# Substitutions in a minibinder against a HicA family toxin

The target is a type II toxin-antitoxin system HicA family toxin from a Verrucomicrobiota bacterium.

Target sequence: MRTLPEISGNALVTCLCRHWDYHLIKQIGHHVRLETVNPRFQRLTIPVREKVTVELLMLILKSVAAHKRVEINQLLETL

Starting binder: METVEERFERLTRRAIRKIEQAIAVVEANGGKVDEDVDARLERMFDEVEKVMAELVRLARRNRRLRRRVRRAARYFDQLLDFLWDEVPDD

Folding the sequences together gives this model.
């Protein structure tokens, strides 16, 4: 099994917005809603606390990879 | 003793109940997220995240659950859409 990096939620959000065409739409407390329309509409809820658990990070990355039709390694290269 | 499938269902049901409770709290407050509602929503988000982490761990040990974890995560996202839509846009 590959080792996922330890990253903050803010770093994850920055990566998704900067490199993967996501946009921050709303925030409630320490959670943000991101949206993308490319290639189709998708919404994500991301915790912006200090660290994202490895389990949650994997779920988010798998969801993004499936939606963007890329490999998880391509996402990891931009974190 | 609880089977893995029973644990999966119990955890999923708990997360759904928490999200539904949060929606009801926001609706009862007219869509306004004051300090008290915000704290309740944060507790709901924390519980859902804990459930998702446990479901991922179960699926790692039980490959047949992998599709079910993705379906559960998608369903939680659909319910959360109702919550986010109740809160006015910024």
């Amino acid at each position: 099994m590959r080792t996922l990096p330890e990253i903050s939620g803010n770093a994850l959000v920055t990566c998704l917005c900067r490199h993967w065409d996501y946009h921050l739409i709303k925030q409630i407390g320490h959670h943000v809603r991101l949206e993308t329309v490319n290639p189709r509409f998708q919404r994500l809820t991301i915790p912006v606390r200090e660290k994202v658990t490895v389990e949650l990070l994997m779920l988010i990355l798998k969801s993004v990879a499936a939606h963007k039709r890329v490999e998880i390694n391509q996402l990891l290269e931009t974190l | 003793m609880e089977t893995v499938e029973e644990r999966f269902e119990r955890l999923t049901r708990r997360a759904i109940r928490k999200i539904e409770q949060a929606i009801a709290v926001v609706e009862a407050n007219g869509g306004k997220v004051d300090e008290d509602v915000d704290a309740r929503l944060e507790r709901m988000f924390d519980e859902v995240e804990k459930v998702m982490a446990e479901l991922v761990r179960l699926a790692r040990r039980n490959r047949r659950l992998r599709r079910r974890v993705r379906r559960a995560a998608r369903y939680f996202d659909q319910l959360l859409d109702f919550l986010w839509d109740e809160v006015p846009d910024d």

All structures and outcomes here are computed predictions for the interface, not measurements.

## Mutant 1

Is the binder predicted to bind more tightly, more loosely or the same with Arg60Ile?

Result: More tightly, so Ile60 is kept. In helix 2, Arg60 has no lasting target contact, and isoleucine only grazes target Met1. The gain may be indirect, as binder Asp77 now forms a salt bridge with target Arg33.

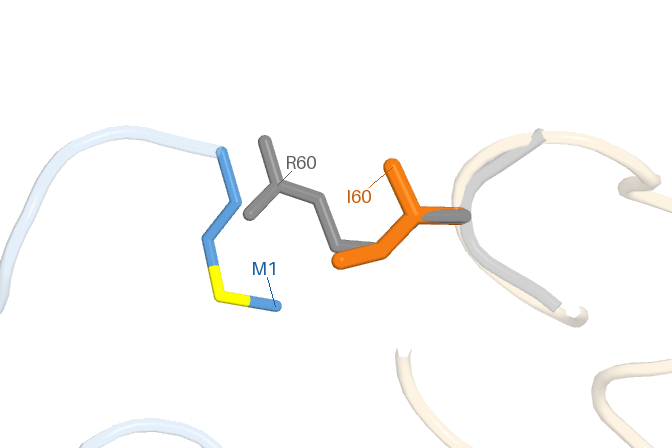
Arg60Ile near target Met1, with the old side chain gray, the new one orange and target residues blue. Only one of the repeated predictions is pictured each time, with dashes for its possible hydrogen bonds; some don't hold up in repeat predictions, and the text doesn't count them.

## Mutant 2

Is Trp84Phe predicted to improve binding, or is it a liability?

Result: A liability. Trp84, in helix 3, lies against target Lys26, Gln27, Ile28, His31, Val32, Arg33 and Thr45. The smaller phenylalanine loses Gln27, His31 and Val32, and lacks the ring NH to hydrogen-bond with Thr45.

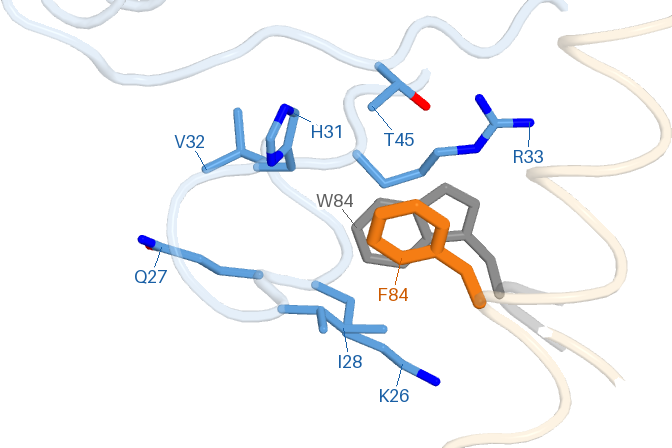
Trp84Phe beside target Lys26, Ile28, Arg33 and Thr45.

## Mutant 3

Should Glu49Asp bind more tightly or more loosely than the best design so far?

Result: More tightly in the model, so Asp49 stays. This shorter helix 2 acid gives up target Pro47 but keeps Leu56 and the hydrogen bond to His31. It may allow a closer fit, since binder Met52 now reaches target Leu56.

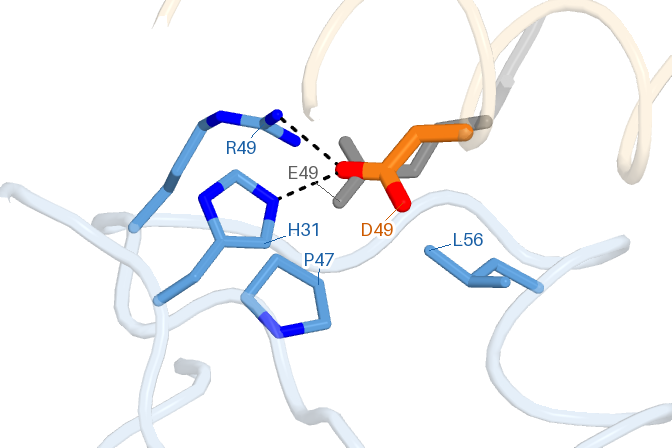
Glu49Asp among target His31, Pro47, Arg49 and Leu56.

## Mutant 4

Is Val69Glu a stronger or weaker predicted binder than the best design so far?

Result: Weaker. Either side chain only brushes target Leu59 from helix 3, but binder Ala73 loses its contact with that leucine. A charge probably suits this hydrophobic edge poorly.

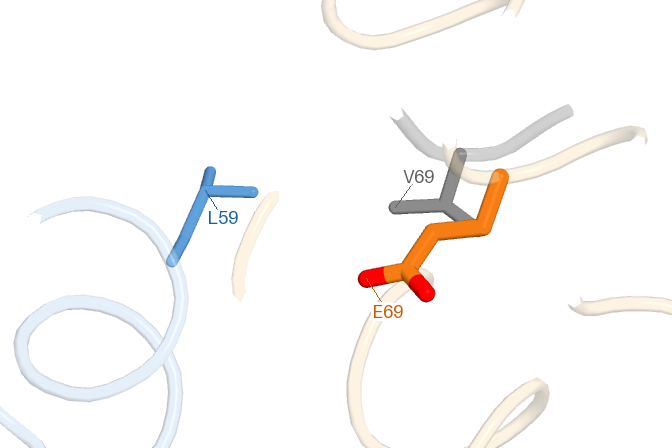
Val69Glu near target Leu59.

## Mutant 5

Do Ala73Pro and Asp89Asn make a better or worse predicted binder?

Result: A far worse one, which cannot be placed reliably on the target. Beforehand, Ala73 rests against target Leu59, and loop residue Asp89 pairs with target Lys26. Proline probably disrupts helix 3 and asparagine removes a charge, but their effects cannot be separated.

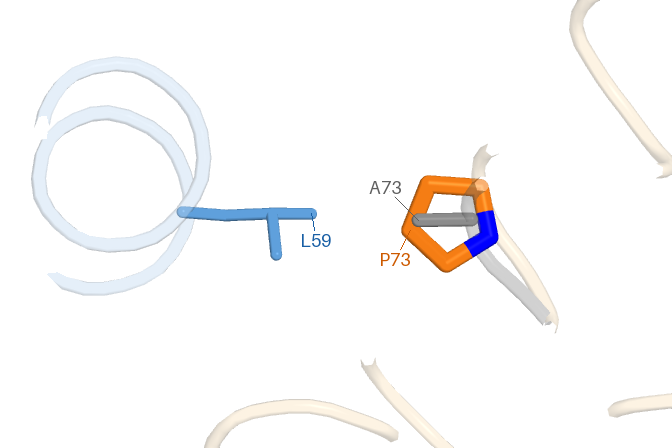
Ala73Pro beside target Leu59.

## Mutant 6

With Asp49 now in the binder, does Trp84Phe enhance predicted binding?

Result: No, it reduces it. Phenylalanine again loses the hydrogen bond to target Thr45 and covers less surface, while binder Leu41 and Phe45 lose packing contacts. The larger ring seems to support its neighbors too.

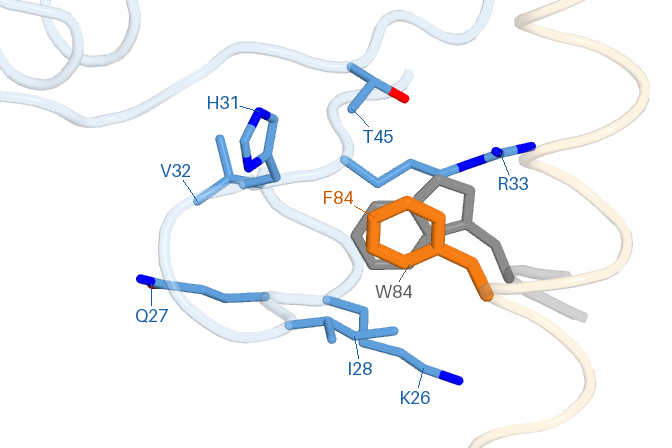
Trp84Phe with target Gln27, His31, Val32 and Thr45.

## Mutant 7

What is the predicted verdict on Asp77Thr: tighter, looser or the same?

Result: Much looser. Asp77's salt bridge to target Arg33 disappears, and threonine finds no lasting contact in exchange. Its branching near the backbone may also unsettle helix 3, where binder Ala73 loses target Leu59.

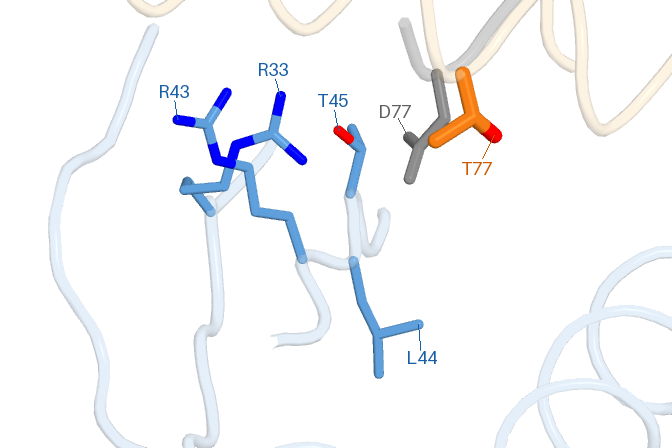
Asp77Thr near target Arg33, Arg43, Leu44 and Thr45.

## Mutant 8

Are Arg57Gln and Asp77Ile together expected to help or hurt binding?

Result: They hurt greatly, leaving no trustworthy modelled complex. The original side chains form salt bridges with target Glu55 and Arg33, respectively, which neither replacement can make. Isoleucine also branches like threonine, though neither substitution is isolated here.

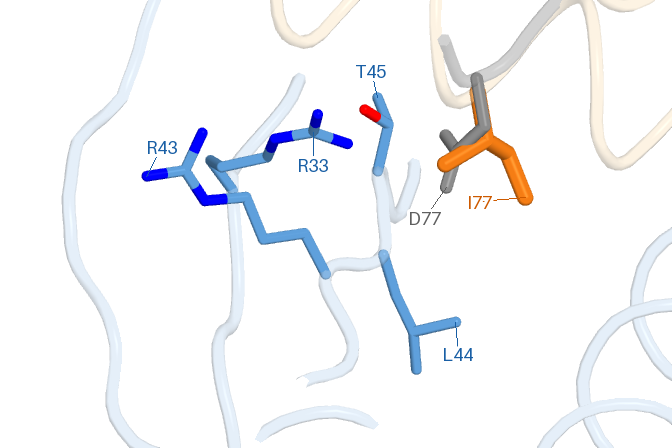
Asp77Ile, laid onto the earlier design's pose, near target Arg33 and Thr45.

## Mutant 9

Is Arg57Lys predicted to bind more tightly or more loosely than the best design so far?

Result: Neither; it binds about as well, and Arg57 stays. Lysine still lies against target Glu55 from helix 2 but loses the salt bridge, suggesting that this bridge is dispensable.

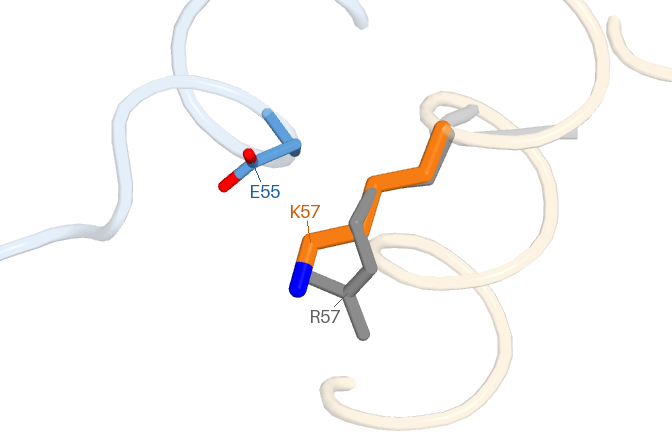
Arg57Lys beside target Glu55.

## Mutant 10

Do Asp46Leu and Val87Met give a stronger or weaker predicted binder?

Result: Weaker. In helix 2, Leu46 trades a salt bridge with target Arg49 for simple packing. In the loop, Met87 keeps valine's contacts with target Lys26 and Ile28. The lost charge pair is the likelier cause, though unproven.

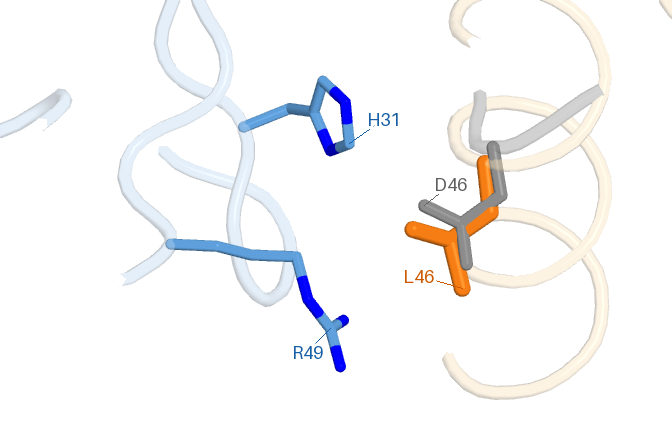
Asp46Leu near target His31 and Arg49.

## Mutant 11

Do Glu42Asp and Asp77Gln turn this into a better or worse predicted binder?

Result: A better one, and both carry forward. In helix 2, Asp42 keeps glutamate's hydrogen bonds to target His30, adding one to His31 and a salt bridge with Arg49. Gln77 only skims target Arg43, Leu44 and Thr45, while binder Asp85 takes over the bridge to Arg33. The shorter acid plausibly fits better, but credit belongs to the pair.

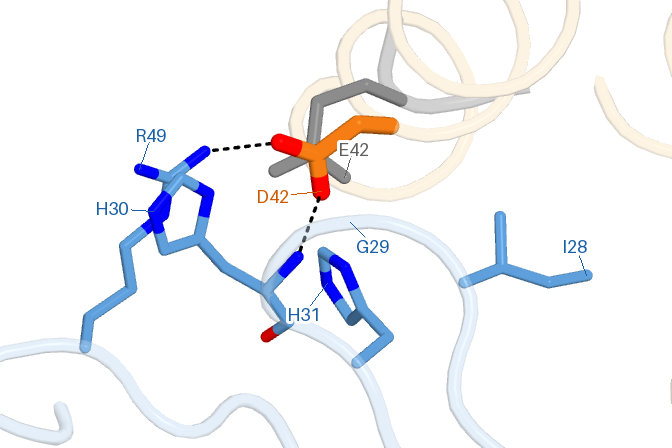
Glu42Asp among target Gly29, His30, His31 and Arg49.

## Mutant 12

Do Ile60Ala and Trp84Tyr enhance predicted binding?

Result: No, they reduce it sharply, and no dependable binding arrangement emerges. Ile60 has only glancing contacts with target Met1 and Met58, whereas Trp84 spans a broad patch. Losing tryptophan probably matters more, although both change together.

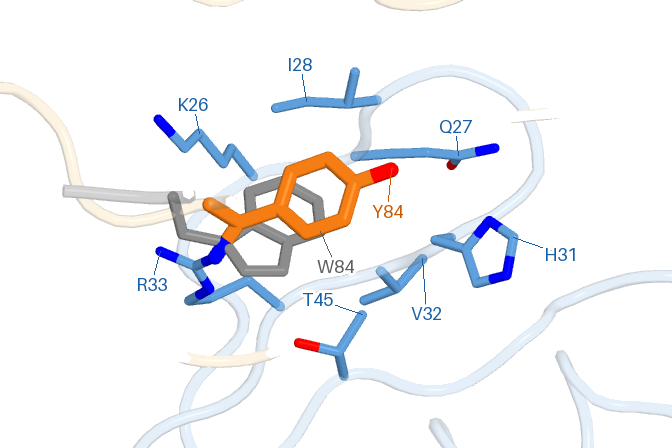
Trp84Tyr near target Lys26, Ile28, Arg33 and Thr45.

## Mutant 13

With Ala53Arg and Asp90His, is predicted binding tighter, looser or the same?

Result: Looser. In helix 2, Arg53 adds a salt bridge to alanine's contact with target Glu55. The terminal His90 settles against target Leu24 and Lys26, where aspartate only grazes Gln27. These gains do not explain the decline, though binder Met52 loses target Leu56.

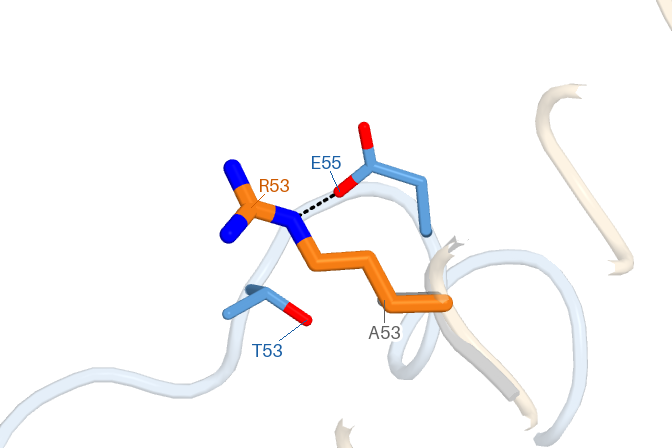
Ala53Arg near target Thr53 and Glu55.

## Mutant 14

Are Arg57Met and Gln77Leu a predicted improvement or a liability?

Result: A liability. Met57 touches target Glu55 without arginine's salt bridge, and Leu77 loses glutamine's light contacts with target Arg43, Leu44 and Thr45. Either hydrophobic replacement may suit its partly polar surroundings poorly.

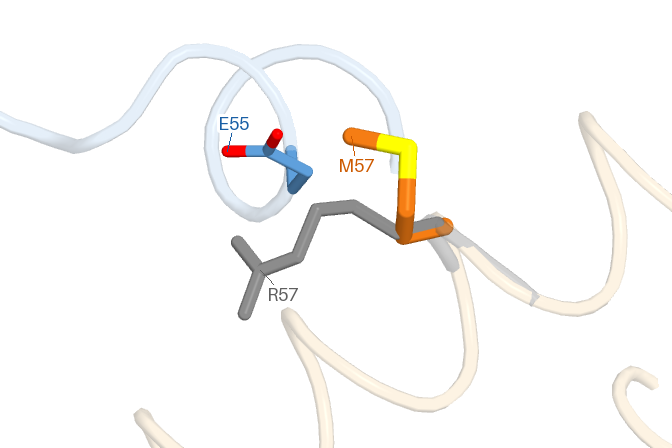
Arg57Met beside target Glu55.

## Mutant 15

Is Val56Arg expected to bind more tightly or more loosely than the best design so far?

Result: More loosely. From helix 2, valine nestles against target Glu55 and Leu59. Arginine keeps only Leu59 and forms no salt bridge, so a compact hydrophobic group seems preferable.

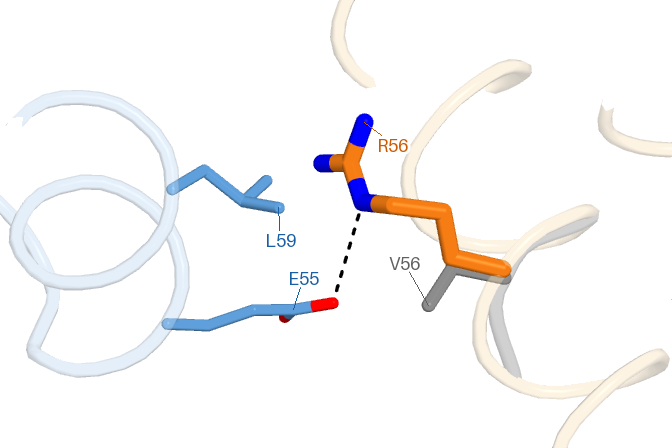
Val56Arg near target Glu55 and Leu59, with the old binder laid onto the new pose.

## Mutant 16

Do Asp42Thr and Arg57Tyr give a stronger or weaker predicted binder?

Result: Much weaker. Thr42 loses the hydrogen bonds to target His30 and His31 and the bridge to Arg49, while Tyr57 hardly reaches target Glu55. Dismantling Asp42's network is probably costly, but its share is unknown.

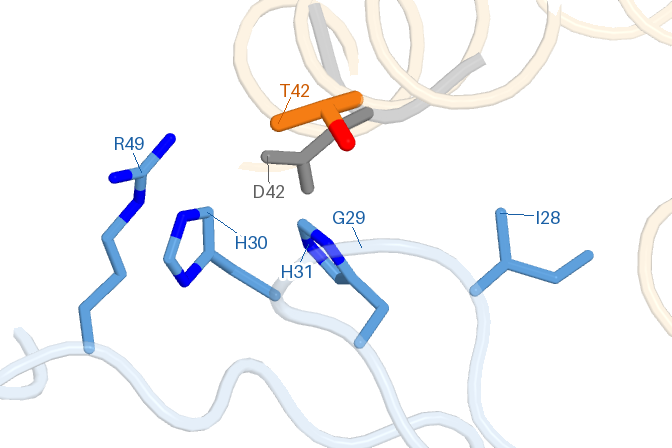
Asp42Thr near target His30, His31 and Arg49.

## Mutant 17

Do Asp81Ala and Asp85Ser make a better or worse predicted binder?

Result: A better one, and both are kept. These helix 3 positions give up salt bridges to target Arg43 and, for Asp85, Arg33. Ala81 rests against Arg43 and hydrogen-bonds to it through the backbone, while Ser85 just brushes it. Binder Trp84 gains Arg43 but loses some other contacts. Smaller neighbors may let it resettle, though the contacts do not clearly explain the gain.

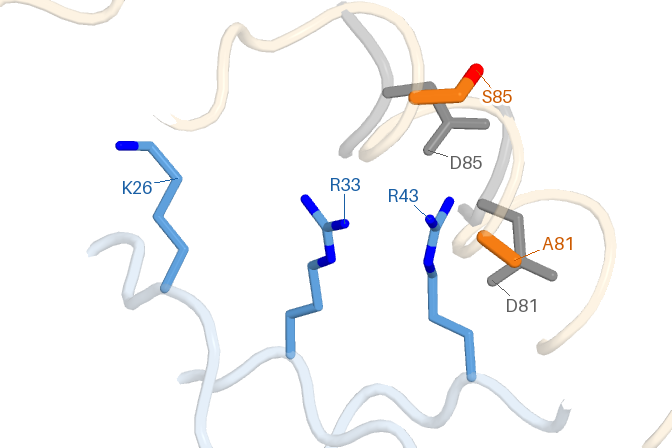
Asp81Ala and Asp85Ser near target Lys26, Arg33 and Arg43.

## The final design

Mutant 17 is the best overall and is predicted to bind far better than the start. It carries Glu42Asp, Glu49Asp, Arg60Ile, Asp77Gln, Asp81Ala and Asp85Ser.

Final binder: METVEERFERLTRRAIRKIEQAIAVVEANGGKVDEDVDARLDRMFDEVDKVMAELVRLAIRNRRLRRRVRRAARYFQQLLAFLWSEVPDD

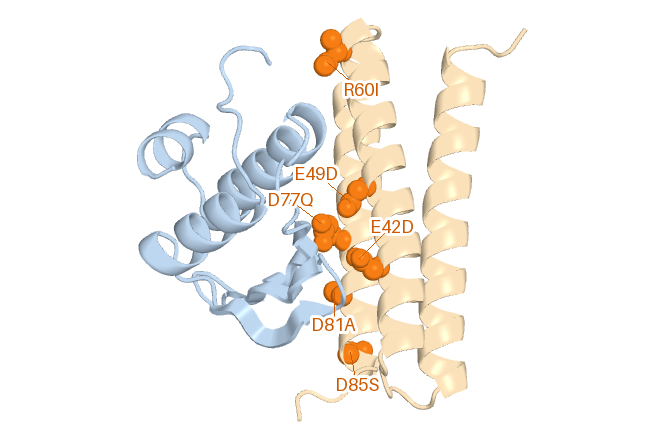
The final complex, with the target pale blue, the binder pale orange and side chains that differ from the start as orange spheres.

## What this target wants

The predictions favor tryptophan at binder position 84, covering the target's strands and hydrogen-bonding to its Thr45. They also favor short acids at binder positions 42, 46 and 49, facing target His30, His31 and Arg49. Hydrophobic side chains complete the interface: binder Leu41 and Phe45 meet target Ile28, while binder Met52, Val56 and Ala73 surround target Leu59.

On the binder, the models also prefer isoleucine to arginine at 60, accept arginine or lysine at 57 and glutamine at 77, and favor small neutral residues at 81 and 85 as a pair. They argue against smaller rings at 84, arginine at 56, glutamate at 69, threonine at 77 and probably proline within helix 3. Extra salt bridges alone do not guarantee better predicted binding.